Client: The target is a TfoX/Sxy family protein from the Terrabacteria group.

Target sequence: MESPRLIQSHSAEAAFAELVERYRGRPGVTTGTGFGASPGLRIAGRIFAMLIQGSLVVKLPAARVDELLTSGVGQPFDAGRGRPMREWVTIPESSLGEWRPLTAEAFAFVSDRR

Starting minibinder sequence: GSVYLTKKERSLLFDLELAVDDYTDEELREMAREYAPDASREDLDAIIYTARQYFPEGDYEIVKKEILKILAQ

A model of the two together, with the target as the first chain:
Amino acid sequence: MESPRLIQSHSAEAAFAELVERYRGRPGVTTGTGFGASPGLRIAGRIFAMLIQGSLVVKLPAARVDELLTSGVGQPFDAGRGRPMREWVTIPESSLGEWRPLTAEAFAFVSDRR
Amino acid sequence: GSVYLTKKERSLLFDLELAVDDYTDEELREMAREYAPDASREDLDAIIYTARQYFPEGDYEIVKKEILKILAQ
Repeated sequence: MESPRLIQSHSAEAAFAELVERYRGRPGVTTGTGFGASPGLRIAGRIFAMLIQGSLVVKLPAARVDELLTSGVGQPFDAGRGRPMREWVTIPESSLGEWRPLTAEAFAFVSDRR
Repeated sequence: GSVYLTKKERSLLFDLELAVDDYTDEELREMAREYAPDASREDLDAIIYTARQYFPEGDYEIVKKEILKILAQ
């Protein structure tokens, strides 16, 4: 008999859903990743946050991405090309406490990008 | 209109959207060539132009329609 505790694998999904609700009413904010199958957030049609394989993926300035990689809070994101992207970073569920503030940084970064 | 996307086509469009502000033209061309190995240089460049022109504007249906049209040639 499987334990209800094993359903814990949904906690990243629930946490991201709560992030989505924080942004859903804001002007220009939509959900989804367009052609991707993953949950996501867009501002003025541009993706700033996604949930991919249980981790948050956010778009941030390259220097900020470098800081997060150096600290171990984030991991490289390469979209399967073997080359880490400069302005995207993966924030694993083990860093769940960083999800809210980093998503806010991403929203600001992408919003200001004309 | 709206066209059903194969898994590979969806992956290409998603990858292009994420990479359009980060990758060079050559890197984007190499990405598109994985999905269209027989495409001419002109067709690959048209895919890149379409991605750079419309993804920043959030025009997903235009991107889908134009890139799929090029891939069907």

Consultant: Every structure and binding effect here is a computer prediction, not a measurement.

Client: The first round is F14→K on the binder. What happens?

Consultant: Predicted binding is reduced. The binder's F14, in helix 1, lies against the target's F35, G36, M50 and I52. Lysine keeps only F35, and the binder's F55 and K64 lose touch with that ring. A charged, flexible side chain probably suits this greasy patch poorly. The starting design remains the running best.

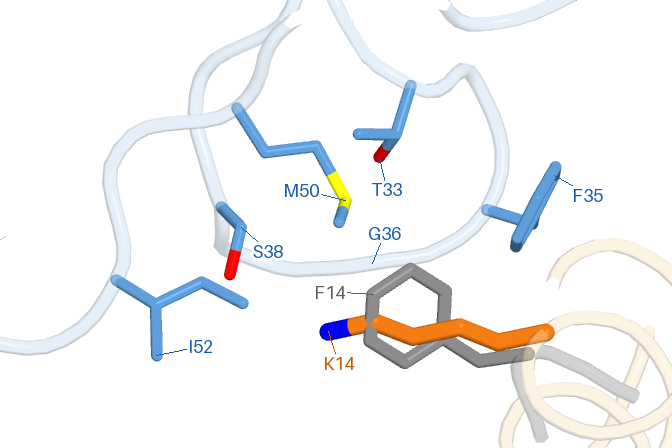
F14→K, with the old side chain gray, the new one orange, and target residues including F35, G36, M50 and I52 blue. These views use one predicted model apiece and draw its polar contacts as dashes; the text goes by what most predictions agree on, which may be fewer bonds.

Client: What about F14→Y at the same position?

Consultant: The modelled interface deteriorates. Tyrosine keeps the target's G36 but gives up F35, M50 and I52. It differs only by a hydroxyl, so the patch seems to want a fully nonpolar side chain, and being aromatic is not enough. F14 stays.

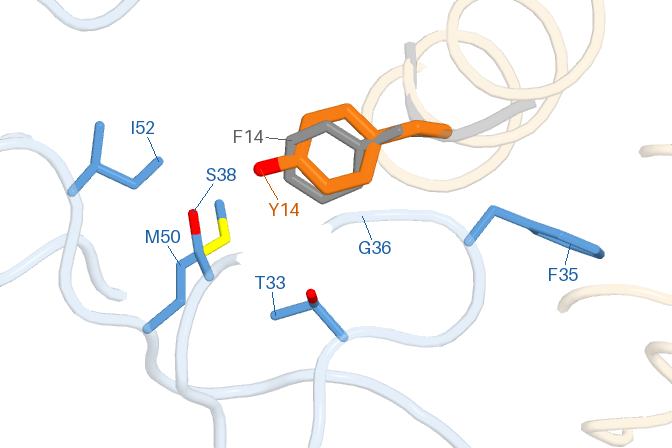
F14→Y beside the target's F35, G36, M50 and I52.

Client: How does K64→N fare?

Consultant: The design is less likely to bind, by the model. Both side chains reach the target's F35 from helix 4, but with asparagine the binder's R10 loses F35 and its Y60 loses the target's G34. Lysine's long hydrocarbon stem may support the fit around this loop better than a short amide does. K64 is retained.

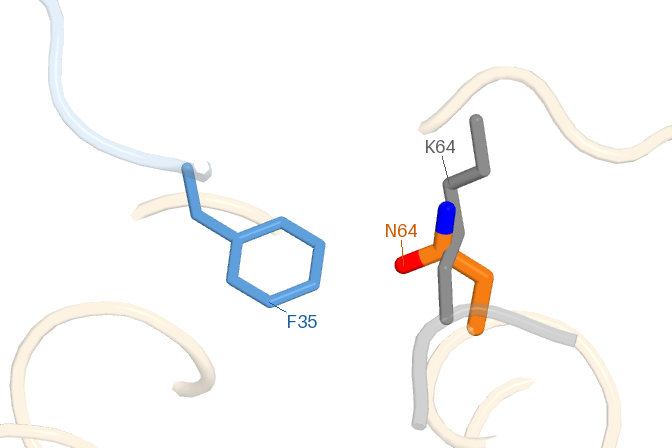
K64→N next to the target's F35.

Client: And Y23→E?

Consultant: That mutation reduces predicted binding and is dropped. The binder's Y23 sits in a loop and rests against the target's R81 and M85. Glutamate trades those contacts for a salt bridge to the target's R86. The charge suits the nearby arginines, but apparently cannot replace a broad ring lying against the surface.

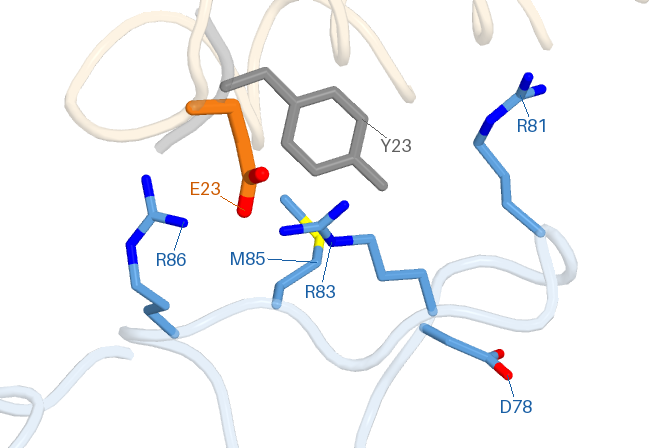
Y23→E among the target's R81, R83, M85 and R86.

Client: What does A39→L do?

Consultant: Predicted binding is improved, and this becomes the running best. Neither alanine nor leucine at this loop position makes lasting contact with the target. Elsewhere, the binder's D15 now meets the target's A79, and its Y23 hydrogen-bonds to the backbone of the target's R83. The larger side chain may settle the binder's own fold, though no direct contact explains the gain.

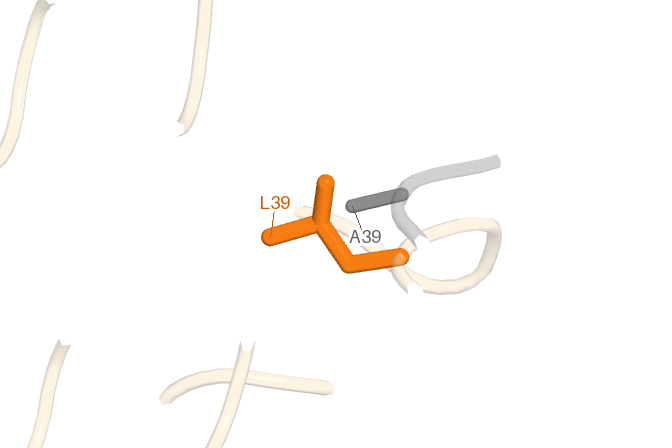
A39→L, with no target residue near enough to be drawn.

Client: The next round adds V20→W to that design. What is the result?

Consultant: The modelled interface improves, so the running best now carries A39→L + V20→W. Position 20 in helix 1 has no persistent target contact before or after. The binder's E17 gains a hydrogen bond to the backbone of the target's F35, and its Y60 settles against the target's G45, while its L5 and R10 let go of F35. The benefit looks indirect, perhaps from the bulky ring adjusting how helix 1 sits.

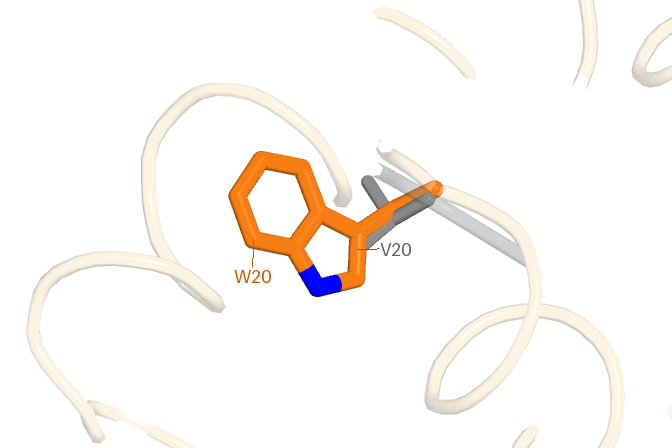
V20→W, with no target residue within drawing range.

Client: What comes of L13→V?

Consultant: By the model, binding becomes less likely. Valine in helix 1 still touches the target's F35, as leucine does, but the binder shifts on the target. Its E17 swaps the hydrogen bond to F35 for a salt bridge with the target's R42, and its F14 and D22 lose the target's G36 and M85 respectively. Leucine's extra reach probably helps hold the alignment, and L13 stays.

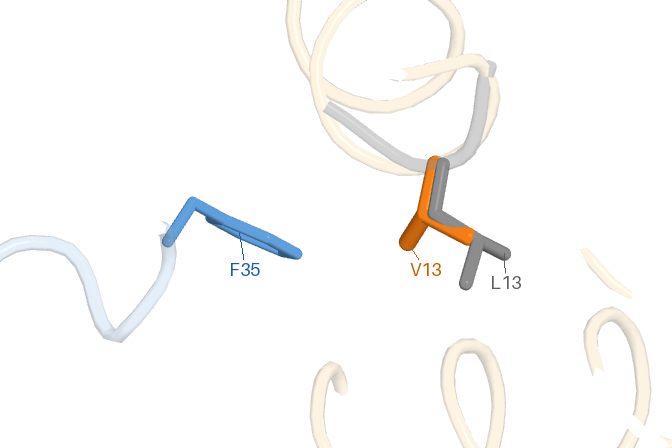
L13→V alongside the target's F35.

Client: How about E17→F?

Consultant: Predicted binding is sharply reduced. The binder's E17, in helix 1, lies against the target's F35 and I47 and hydrogen-bonds to the F35 backbone. Phenylalanine keeps the packing, but its ring cannot make that bond. The binder's D22 also loses a backbone hydrogen bond to the target's R86, despite some new packing nearby. A polar group appears to matter at position 17, so the glutamate remains.

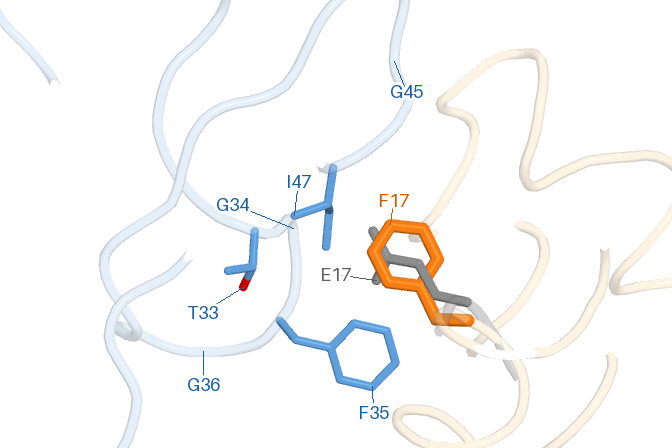
E17→F near the target's G34, F35, G36 and I47.

Client: What does the model make of A32→T?

Consultant: Predicted binding is essentially unchanged. This helix 2 position has no regular contact with the target as either alanine or threonine, which fits the lack of effect. The mutation is not carried forward.

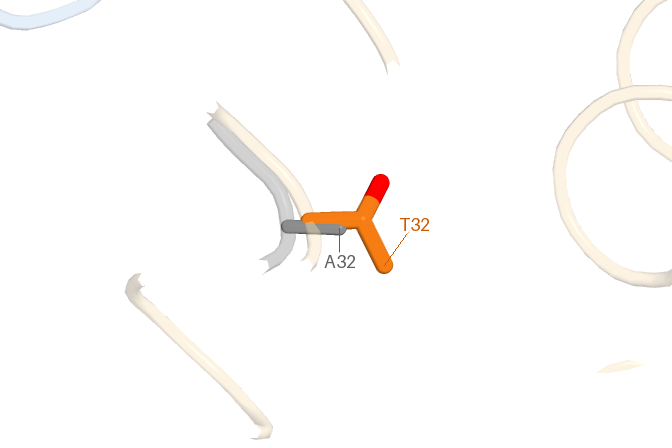
A32→T, with no target residue close enough to appear.

Client: And D15→Y?

Consultant: The modelled interface deteriorates badly. The binder's D15, in helix 1, forms a salt bridge with the target's R81, whereas tyrosine leans on the target's A79. The binder's D22 and Y23 also lose contacts with the target's R83, M85 and E87. The lost charge pair and the disturbed loop may both contribute. D15 is kept.

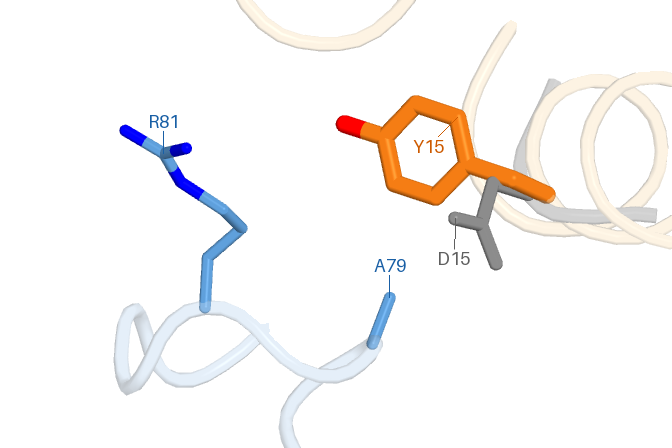
D15→Y beside the target's A79 and R81.

Client: What happens with D21→E?

Consultant: This design is less likely to bind, by the model, and is set aside. Either acid in this binder loop forms salt bridges with the target's K59 and R113, and glutamate even avoids a close approach to the like-charged E87. But although the binder gains hydrogen bonds to the target's G34 and F35, its E27 loses the target's R83 and its P56 loses a backbone hydrogen bond to the target's R46. The longer side chain may preserve its own pairings by displacing others.

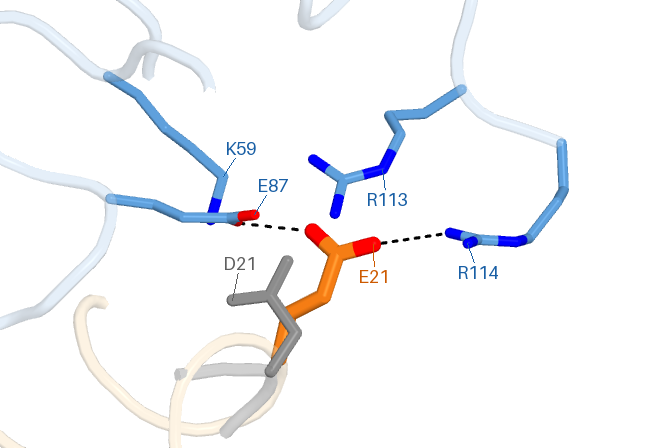
D21→E with the target's K59, E87, R113 and R114.

Client: Back at position 17, how does E17→Y do?

Consultant: Predicted binding is reduced. Tyrosine keeps the target's F35 and I47, reaches W88, and hydrogen-bonds to the backbone of I47 instead of F35. Meanwhile the binder's L18 comes away from the target's M50 and M85, and its F14 from G36. A ring here probably unsettles its neighbors, with the hydroxyl's bond perhaps making tyrosine less costly than phenylalanine. The running best keeps E17.

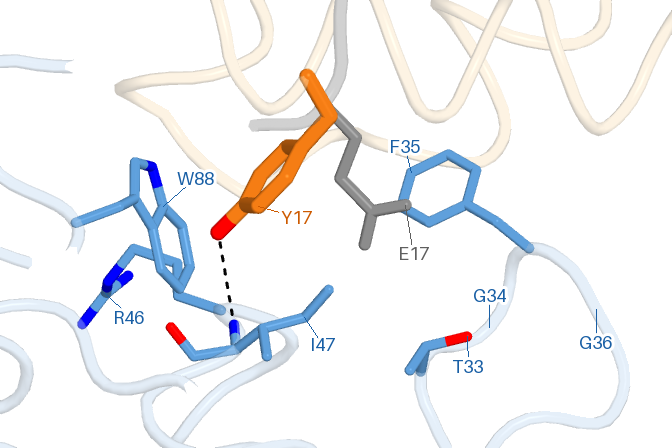
E17→Y among the target's F35, G36, I47 and W88.

Client: What follows from G58→M?

Consultant: The design is about as likely to bind as before, by the model. Glycine in this binder loop only grazes the target's A44, while methionine lies against G45 and R46. The binder's E17 picks up the target's G34, but its Y60 stops resting on G45. The gains and the loss may cancel, and the running best stands.

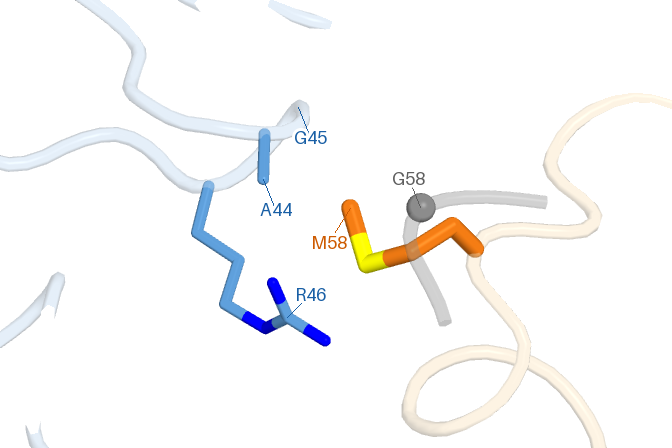
G58→M next to the target's A44, G45 and R46.

Client: And G58→E?

Consultant: Here predicted binding is greatly reduced. Glutamate touches the target's G45 but finds no salt bridge. Across the interface, the binder's Y23 and E27 lose their packing against the target's R83, and its D22 leaves M85. Since methionine is tolerated, the unpaired charge is a likelier cause than the loss of glycine, though the local contacts hardly explain so large a drop. G58 stays.

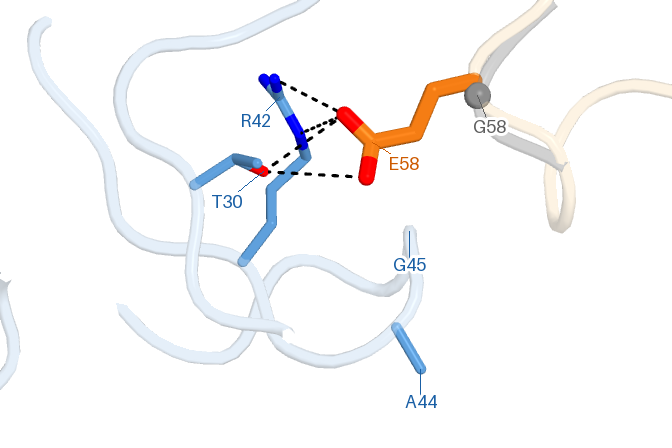
G58→E near the target's R42, A44 and G45, with the old binder overlaid on the new pose.

Client: What is the effect of Y23→F?

Consultant: The modelled interface holds about level. Phenylalanine covers the target's R83 and M85 just as tyrosine does, and lacks only the hydrogen bond to the R83 backbone. Taken with the glutamate round, this suggests that the ring does the work and the hydroxyl is dispensable. The running best keeps Y23.

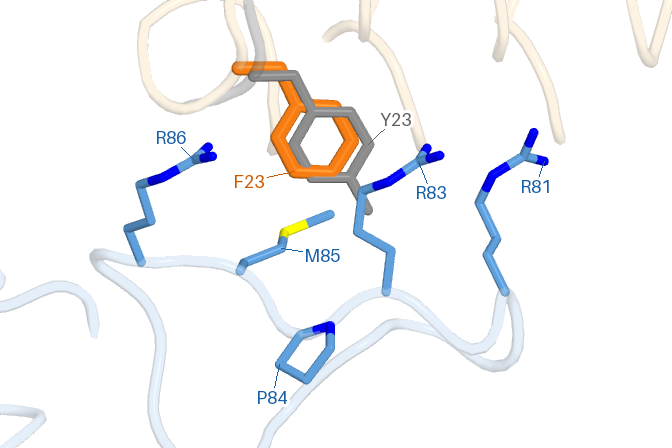
Y23→F beside the target's R81, R83, M85 and R86.

Client: How does A19→Q turn out?

Consultant: Binding becomes much less likely, by the model. The binder's A19, in helix 1, just brushes the target's M85. Glutamine makes fuller contact, but the binder's D22 loses M85 and its E27 loses both packing and a salt bridge with the target's R83. New hydrogen bonds to the target's G34 and F35 evidently do not compensate. The longer side chain may wedge the surfaces apart, and it is discarded.

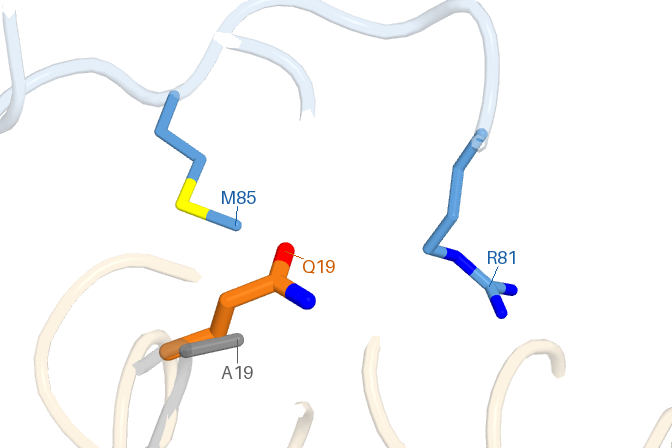
A19→Q facing the target's R81 and M85.

Client: What about E34→Y?

Consultant: It leaves predicted binding roughly unchanged. The binder's E34, in helix 2, forms a salt bridge with the target's R81, and tyrosine lies against that arginine instead. Arginine can partner both acids and aromatic rings, so this may be an even trade, particularly with the binder's D15 still supplying a negative charge. E34 remains.

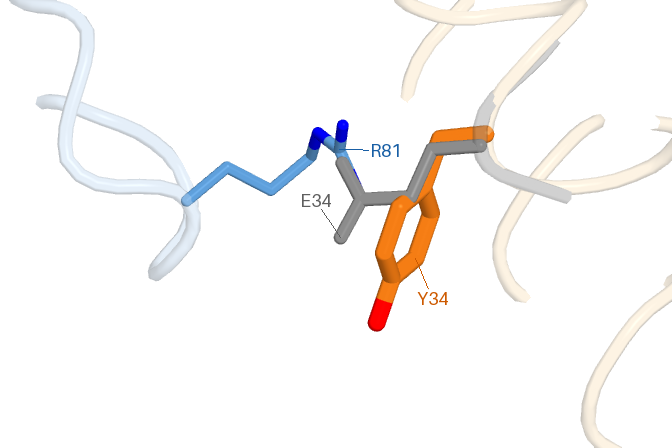
E34→Y alongside the target's R81.

Client: And A19→F?

Consultant: The modelled interface deteriorates severely. Where alanine skims the target's M85, phenylalanine presses against A79, R81 and M85. However, the binder's L18 loses M85, its D21 loses the salt bridge to the target's R113, and its E27 no longer rests against R83. A polar and a nonpolar replacement both cost heavily, which points to size as the problem. A19 stays.

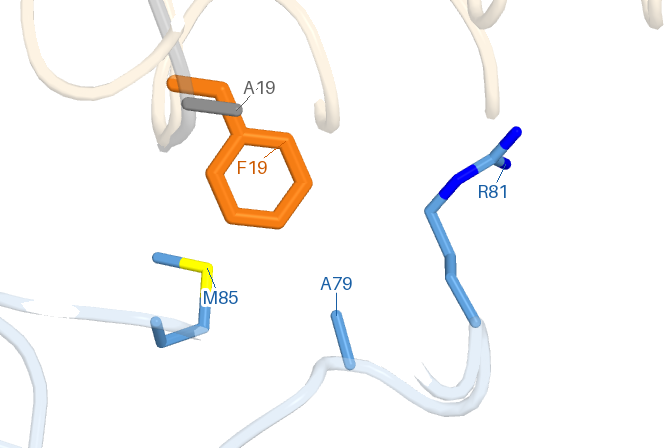
A19→F among the target's A79, R81 and M85.

Client: Which design is best overall?

Consultant: The one carrying V20→W + A39→L. Its predicted binding is greatly improved over the start, and its interface is modelled with confidence.

Final sequence: GSVYLTKKERSLLFDLELAWDDYTDEELREMAREYAPDLSREDLDAIIYTARQYFPEGDYEIVKKEILKILAQ

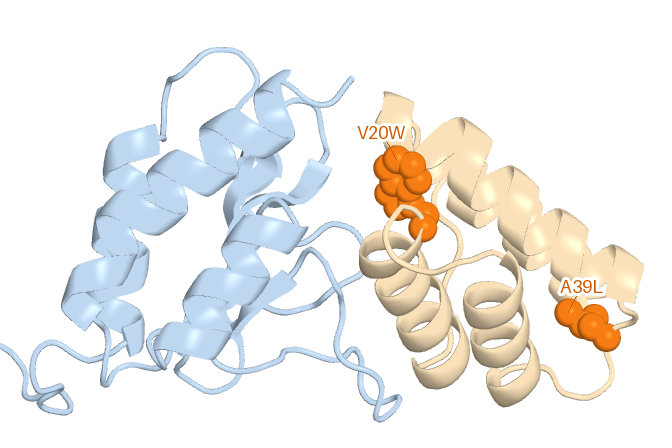
The whole final complex, with the target pale blue, the binder pale orange, and the side chains from V20→W + A39→L as orange spheres.

Client: So what does this target want from a binder?

Consultant: The predictions favor a close, mostly nonpolar fit around the target's F35, supplied by the binder's L13, F14, F55, Y60 and K64. Leucine is preferred to valine at 13, lysine to asparagine at 64, and phenylalanine to lysine or tyrosine at 14. At 17 they favor glutamate, which both packs and hydrogen-bonds to the target's backbone. The binder's L18 covers the target's M50, F77, M85 and W88, though no round tests it, or the binder's F55 and Y60.

Against the target's basic residues, the predictions favor well-placed acids: the binder's D15 for R81, a short D21 for K59 and R113, and, judging from contacts alone, D22 and E27 for R86 and R83. Beside the target's M85, they favor an aromatic ring at binder position 23 and a small residue at 19. Binder position 34 accepts either glutamate or tyrosine.

They argue against bulk at binder position 19, rings at 15 or 17, and glutamate at 23 or 58. New contacts at a mutated site often come with losses elsewhere, especially along the target's loop from R83 to E87. The predicted gains come from larger hydrophobic residues at 20 and 39, which have no lasting target contact and may help by supporting the residues that do.